The target is bacterial L-fucose mutarotase.

Target sequence: MRYALALDLVDDAQRIFDYEKAHEKIWPEVRDHLLSHGVTGMEIYRLGTRLFMVIEVDPAVYDAQAMAQASASNPVIVRWETLMWTYQVPTPWTPAGEKWVAMQRIFDLASQA

Starting nanobody, numbered sequentially along the chain: DVQLVESGGGLVQAGGSLRLSCAASGFTVGKYIMLWGRQAPGKGREWVSGIAAMDDFAAYASSVKGRFTISRDNAKNTLYLQMNNLKPEDTALYYCAKGPPALFSLLAGGGYSYWGQGTQVTVSS

A model of the two together, with the target as the first chain:
């Protein structure tokens, strides 16, 4: 199962550089957290200050609420999130209190029989 | 029940220092990511520092790193921001926030839950 999400970066060259640098080799505990909760693929793309993430999950394993609860009790994940907040901002369309926001799929070639 | 009250702002000359406080009630500051944000006139809000739950790991925006220090006192349930070598561009309304519990959630919000009314910091040249 596949999702597309959006988020922005603070419009600051140093923060953009630092964000990309942090993703060249993420902390092993962050990688392990993603894999153990059923994330089977993840790519993040940047254009200017806009980020686009494609994530694939195993629907038999992935549970968003369970993953969120586990994140909140893992000190290293909490530290990673604390660092990420210094780079990230919501998009103009992100609801109040949210960060990564799901994008709506408007076209699927496979459904064009 | 959750309340955050910022204090310690004021007028200060460039190069000066201020210590901001954020008194919390209704929750334990040590159990949540806590953040300091600011909003300058005519600009959007930005986070300048955060401190992790469960330990003292701290993160800073590059614009304040080396000049600002975030800390908390769990016995007083209070968050602090020590601001040194202040610059005119640090002029802003400063507010603290109780950070979100969730990370990497695809379907749930990951933003902050509550913030205070703020304390004004004005840095004159």
């Amino acid at each position: 199962m596949r999702y597309a999400l959006a988020l922005d970066l603070v419009d600051d060259a140093q923060r953009i550089f630092d964000y990309e640098k942090a993703h060249e080799k993420i902390w092993p505990e962050v990688r392990d957290h993603l894999l153990s909760h059923g994330v089977t693929g993840m790519e993040i793309y940047r254009l200017g200050t806009r980020l686009f993430m494609v994530i694939e999950v195993d629907p038999a394993v992935y549970d968003a609420q369970a993953m969120a609860q586990a994140s909140a009790s893992n000190p290293v994940i909490v530290r990673w999130e604390t660092l990420m907040w210094t780079y990230q901002v919501p998009t103009p369309w992100t609801p109040a209190g949210e960060k990564w926001v799901a994008m709506q799929r408007i076209f699927d070639l496979a459904s064009q029989a | 029940d959750v309340q955050l009250v910022e204090s310690g702002g004021g007028l200060v000359q460039a190069g000066g220092s201020l210590r901001l406080s954020c008194a919390a009630s209704g929750f334990t500051v040590g159990k949540y990511i806590m953040l300091w944000g600011r909003q300058a006139p005519g600009k959007g809000r930005e986070w300048v520092s955060g401190i992790a739950a469960m330990d003292d790991f701290a993160a800073y925006a590059s614009s304040v790193k080396g000049r600002f220090t975030i800390s908390r006192d769990n016995a007083k349930n209070t968050l602090y921001l020590q601001m040194n070598n202040l610059k005119p561009e640090d002029t802003a309304l400063y507010y603290c926030a109780k950070g979100p519990p969730a990370l990497f959630s695809l379907l749930a919000g990951g933003g902050y839950s509550y913030w205070g009314q703020g304390t004004q910091v004005t840095v004159s040249s």

All structures here are modeled, and the effects on binding are estimates that no experiment has tested.

## Position 59

The first mutant carries A59->L in the binder's CDR2 and is predicted to destabilize the complex severely relative to the starting design, our initial reference. A59 lies against the target's helical T82 and L83. With leucine, the binder cannot be placed reliably, suggesting there is room for a methyl group but little more.

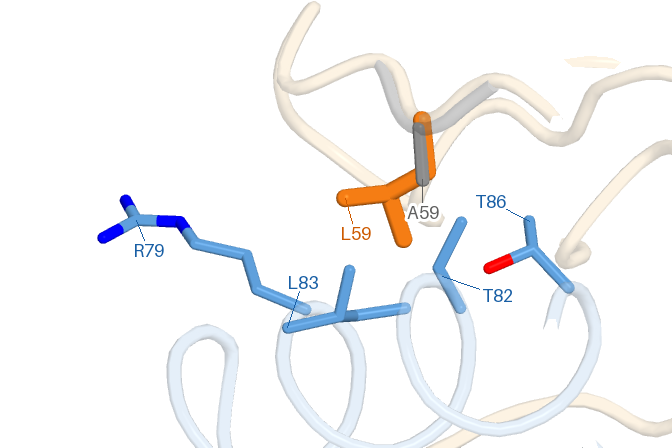
A59->L on the reference pose near target R79, T82, L83 and T86, with the old side chain gray, the new one orange and target residues blue. These views use one predicted model apiece and draw its polar contacts as dashes; the text counts only contacts that most of the models share.

## Position 106

L106->V in CDR3 leaves predicted stability essentially unchanged, so the reference stays. Leucine touches target Y3, L5, I55 and Y62, whereas valine meets target W100 and V101, and binder F104 picks up target M53. One set of hydrophobic contacts apparently substitutes for another.

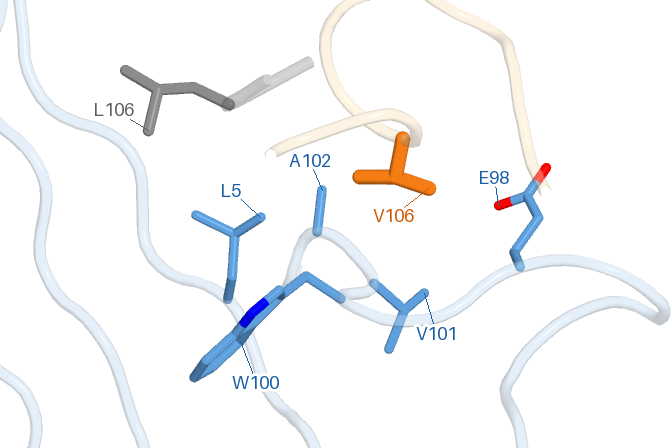
L106->V, with the old binder overlaid on the new pose, near target L5, W100 and V101.

## Positions 35 and 106

Combining L35->Q in CDR1 with L106->G is predicted to destabilize the complex greatly. No dependable pose emerges. Glutamine puts a polar amide where leucine covered target W85, and glycine removes the hydrophobic side chain at 106; either could be responsible.

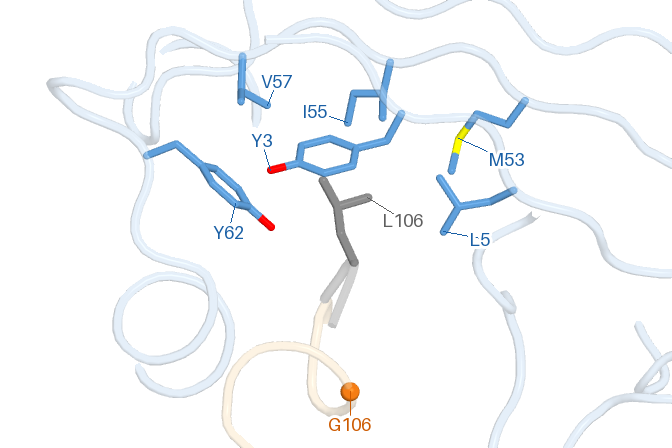
L106->G on the reference pose, with target Y3, L5, I55 and Y62.

## Position 33

For I33->N in CDR1, the prediction is a strongly destabilized complex. Isoleucine rests on the target's helical V78 and E81. The mutant has no settled binding mode, probably because asparagine is too polar to replace that packing.

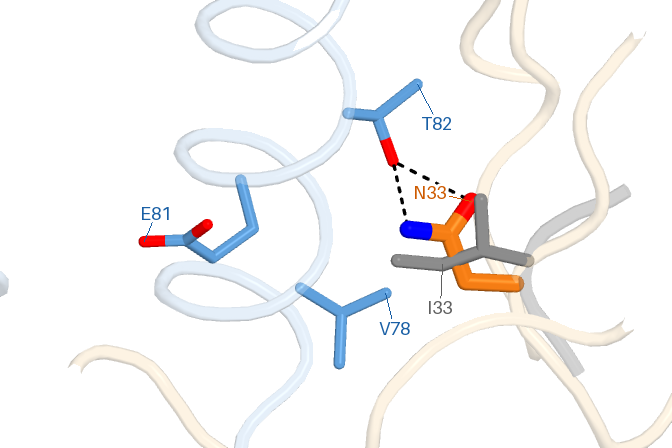
I33->N beside target V78, E81 and T82.

## Positions 50 and 55

Two CDR2 changes, G50->K and D55->N, are together predicted to destabilize the complex severely. G50 only grazes target T82, where lysine may not fit, and neutralizing D55 removes the charge behind its salt bridge to target R79. The resulting pose is uncertain, and the two effects cannot be separated.

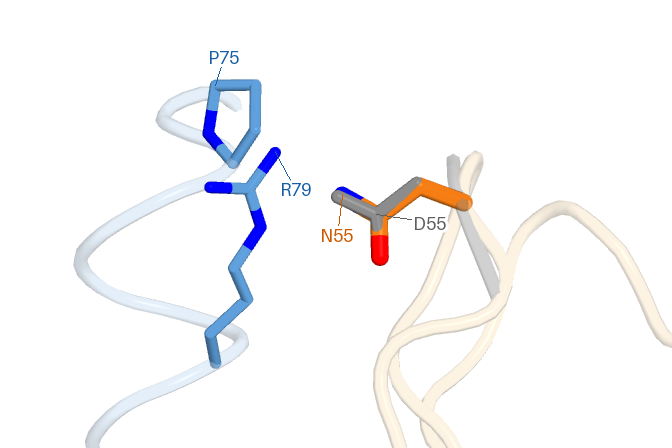
D55->N on the reference pose, with target P75 and R79.

## Positions 33 and 111

A large destabilization is predicted when I33->Y accompanies G111->N in CDR3. Tyrosine may be too bulky against target V78 and E81, while asparagine could disturb the backbone hydrogen bond from binder G111 to target G97. There is no reliable pose in which to check either idea.

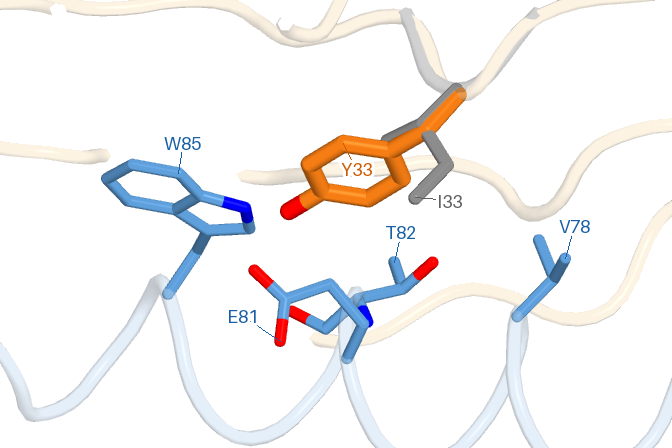
I33->Y on the reference pose, with target V78, E81, T82 and W85.

## Positions 55 and 106

The mutant with D55->S and L106->D is predicted to form a far less stable complex, and its placement is unresolved. Serine cannot keep the salt bridge to target R79, and aspartate brings a charge to the hydrophobic patch around target L5 and I55. Both are plausible costs.

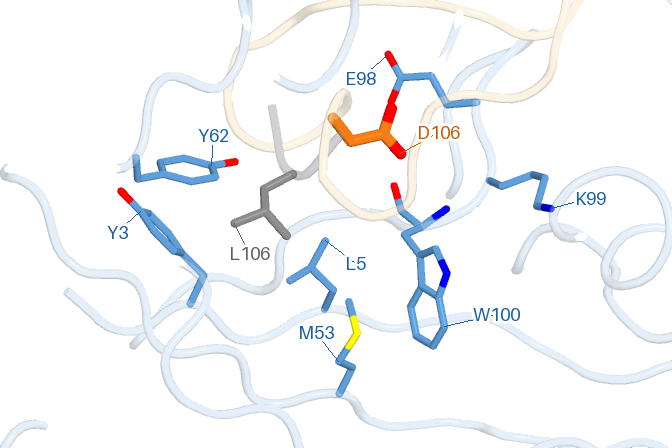
L106->D among target Y3, L5, M53, Y62 and W100.

## Positions 106 and 109

L106->Y and G109->K, both in CDR3, are predicted to stabilize the complex. Tyrosine keeps leucine's contact with target I55 and exchanges the others for M42, M53 and W100, good partners for an aromatic ring. Where G109 merely brushed target G97 and E98, K109 makes a backbone hydrogen bond to target Q65. Binder S105 also gains packing against target A64 and M67 and a hydrogen bond to the A64 backbone. The loop seems to reseat, though neither change can be credited alone. This mutant becomes the reference.

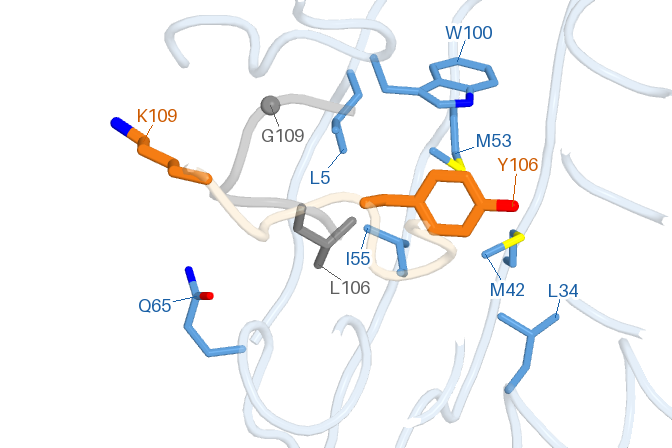
L106->Y and G109->K with target M42, M53, I55, Q65 and W100.

## Position 33

On this background, I33->K is predicted to destabilize the complex sharply. Isoleucine here contacts target V78 and T82, and lysine yields no convincing pose. Taken with asparagine and tyrosine, this suggests a site suited to a compact hydrophobic residue, despite the target's nearby acidic E81.

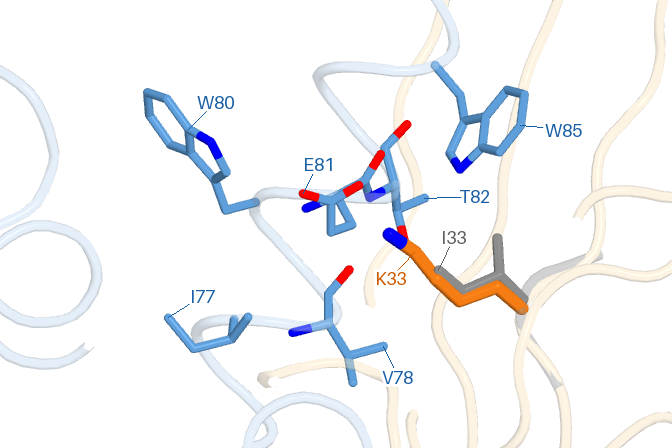
I33->K on the reference pose, with target V78, E81 and T82.

## Positions 52 and 113

Pairing A52->M in CDR2 with S113->H in CDR3 brings a large predicted destabilization. A52 skims target V78, R79 and T82, and S113 skims target G97. Such light contacts explain little, and the mutant's pose is uncertain, but the larger side chains may simply lack room.

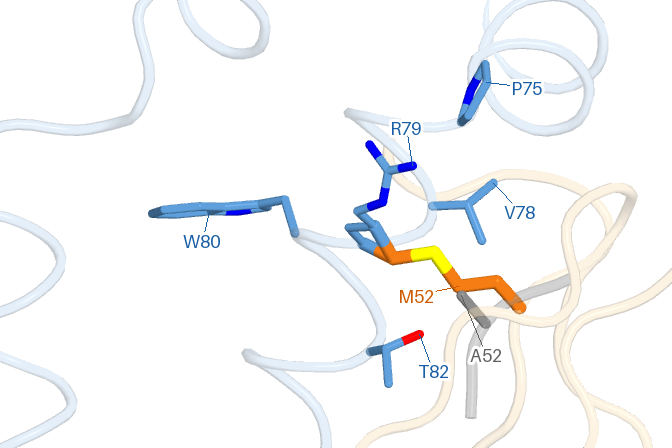
A52->M beside target V78, R79 and T82.

## Positions 52 and 108

A52->H with A108->H in CDR3 is predicted to destabilize the complex greatly. Rings replace two methyl groups, one near the target helix bearing R79 and one against target A64, and no clear pose survives. Crowding at 52 would fit both mutants there, although each includes a second change.

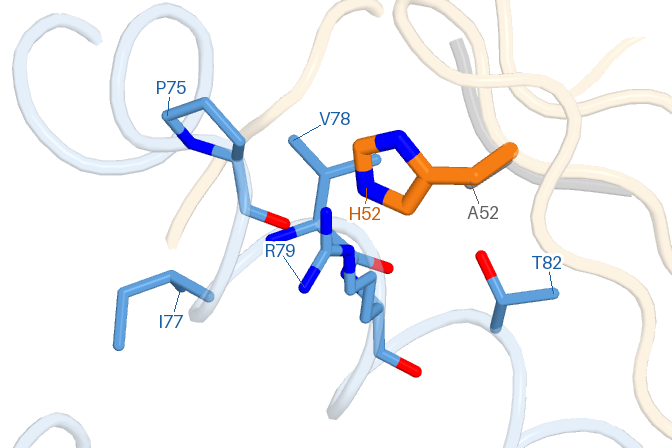
A52->H on the reference pose, with target V78, R79 and T82.

## Positions 57 and 112

With F57->W in CDR2 and Y112->R in CDR3, the complex is predicted to be stabilized. Tryptophan retains phenylalanine's contacts with target R79 and T82 and extends to W27 and L83. Y112 hardly reached target A96 and G97, and R112 has no consistent partner, so the larger ring at 57 is the likelier contributor, though it is not tested alone.

Elsewhere, binder A52, L103 and F104 gain contacts with target R79, A72 and M67, respectively. Binder S105 loses its packing, and S63 its hydrogen bond to target R15. Both changes enter the reference.

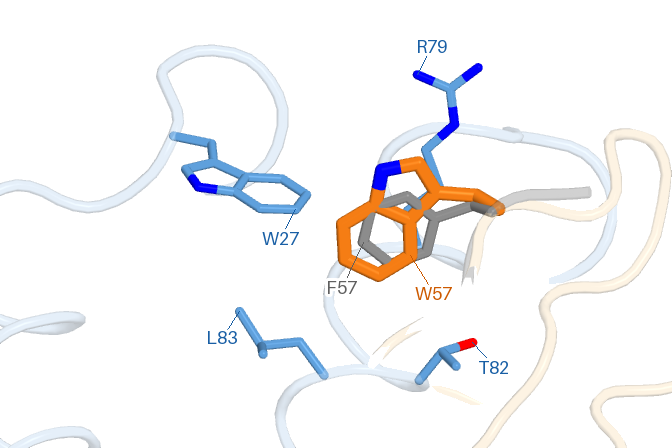
F57->W with target W27, R79, T82 and L83.

## Positions 59 and 104

Introducing A59->D alongside F104->Y in CDR3 is predicted to destabilize the complex severely, leaving no trustworthy pose. Aspartate would press a charge against target T82 and L83. F104 occupies a largely hydrophobic pocket including target V30, L34, M67, I77 and W80, where an added hydroxyl may also be costly to bury.

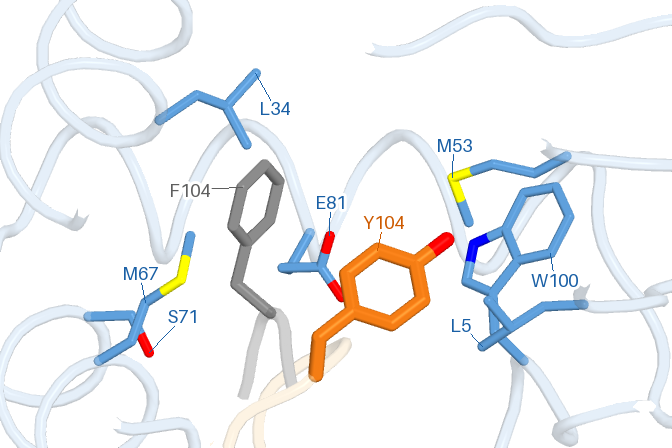
F104->Y on the reference pose, with target L34, M53, M67 and E81.

## Positions 35 and 103

The prediction for L35->Y with L103->A in CDR3 is a major destabilization. Tyrosine still contacts target W85. L103 lay against target A72 and V78 and made a backbone hydrogen bond to S71, whereas alanine only grazes target A68, S71 and E81. Binder I33 and F104 also lose target E81 and M67, respectively. Looser packing probably explains the result, but either change could cause it.

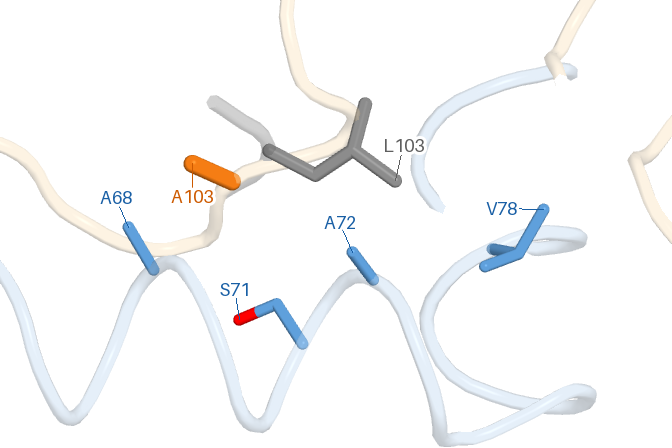
L103->A near target A68, S71, A72 and V78.

## Position 99

G99->A, at the base of CDR3, is predicted to stabilize the complex. Glycine had no persistent target contact; the new methyl reaches target W85 and may also stiffen the loop. Binder P101 gains target A72, while R112 lies against target G97 and S113 forms a backbone hydrogen bond with it. These gains apparently outweigh the contacts lost by binder L103 (target A72 and V78) and F104 (target V30). The change is kept in the reference.

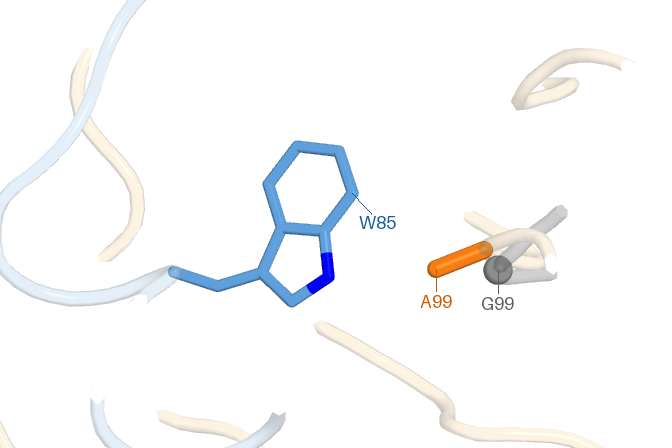
G99->A beside target W85.

## Positions 57 and 106

Together, W57->L and Y106->I are predicted to destabilize the complex strongly. W57 spans target W27, R79, T82 and L83, and Y106 sits against target M53 and W100. The smaller aliphatic residues give no reliable pose, perhaps because they cover less surface. Leucine and valine were both accommodated at 106 earlier, so a ring is not obligatory there.

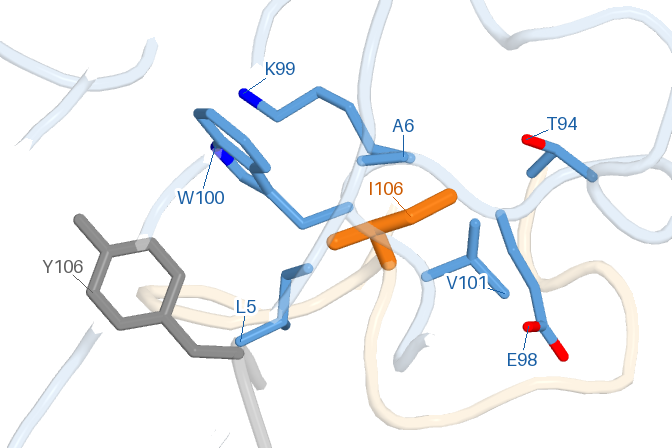
Y106->I on the reference pose, with target L5, W100 and V101.

## The resulting design

The best design is the reference reached with G99->A, which also carries F57->W, L106->Y, G109->K and Y112->R. Its complex is predicted to be far more stable than the starting one, with a confidently modeled interface.

Final sequence: DVQLVESGGGLVQAGGSLRLSCAASGFTVGKYIMLWGRQAPGKGREWVSGIAAMDDWAAYASSVKGRFTISRDNAKNTLYLQMNNLKPEDTALYYCAKAPPALFSYLAKGGRSYWGQGTQVTVSS

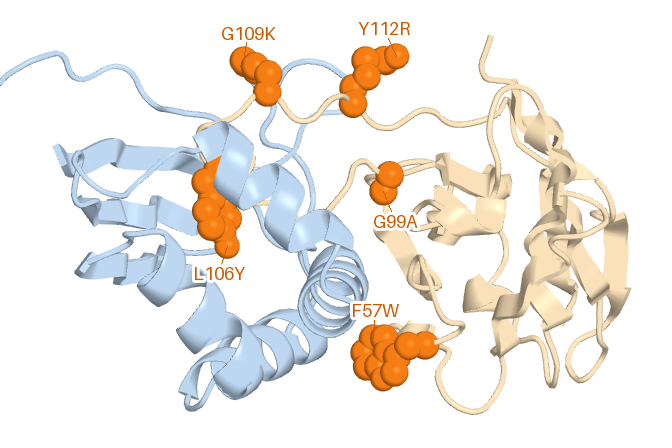
The whole final complex, with the target pale blue, the binder pale orange and side chains that differ from the start as orange spheres.

## What this target wants

Along the target's helical face from V78 to W85, the predictions favor closely fitted nonpolar side chains on the binder: isoleucine at 33, a broad aromatic at 57, alanines at 52 and 59, and L35, W47 and A99 around target W85. In CDR3 they favor hydrophobic L103 and F104, with tyrosine at 106 against target M53 and W100. Salt bridges from binder D55 to target R79 and binder E46 to target R15 persist, and a backbone hydrogen bond ties CDR3 to target G97, though none is tested in isolation.

The clearest things to avoid are asparagine or lysine at 33 and added bulk at 59. Paired changes argue more tentatively against enlarging 50 or 52, neutralizing 55, shrinking 57 or 103, stripping the side chain from 106, and putting acidic residues at 59 or 106 or a hydroxyl at 104.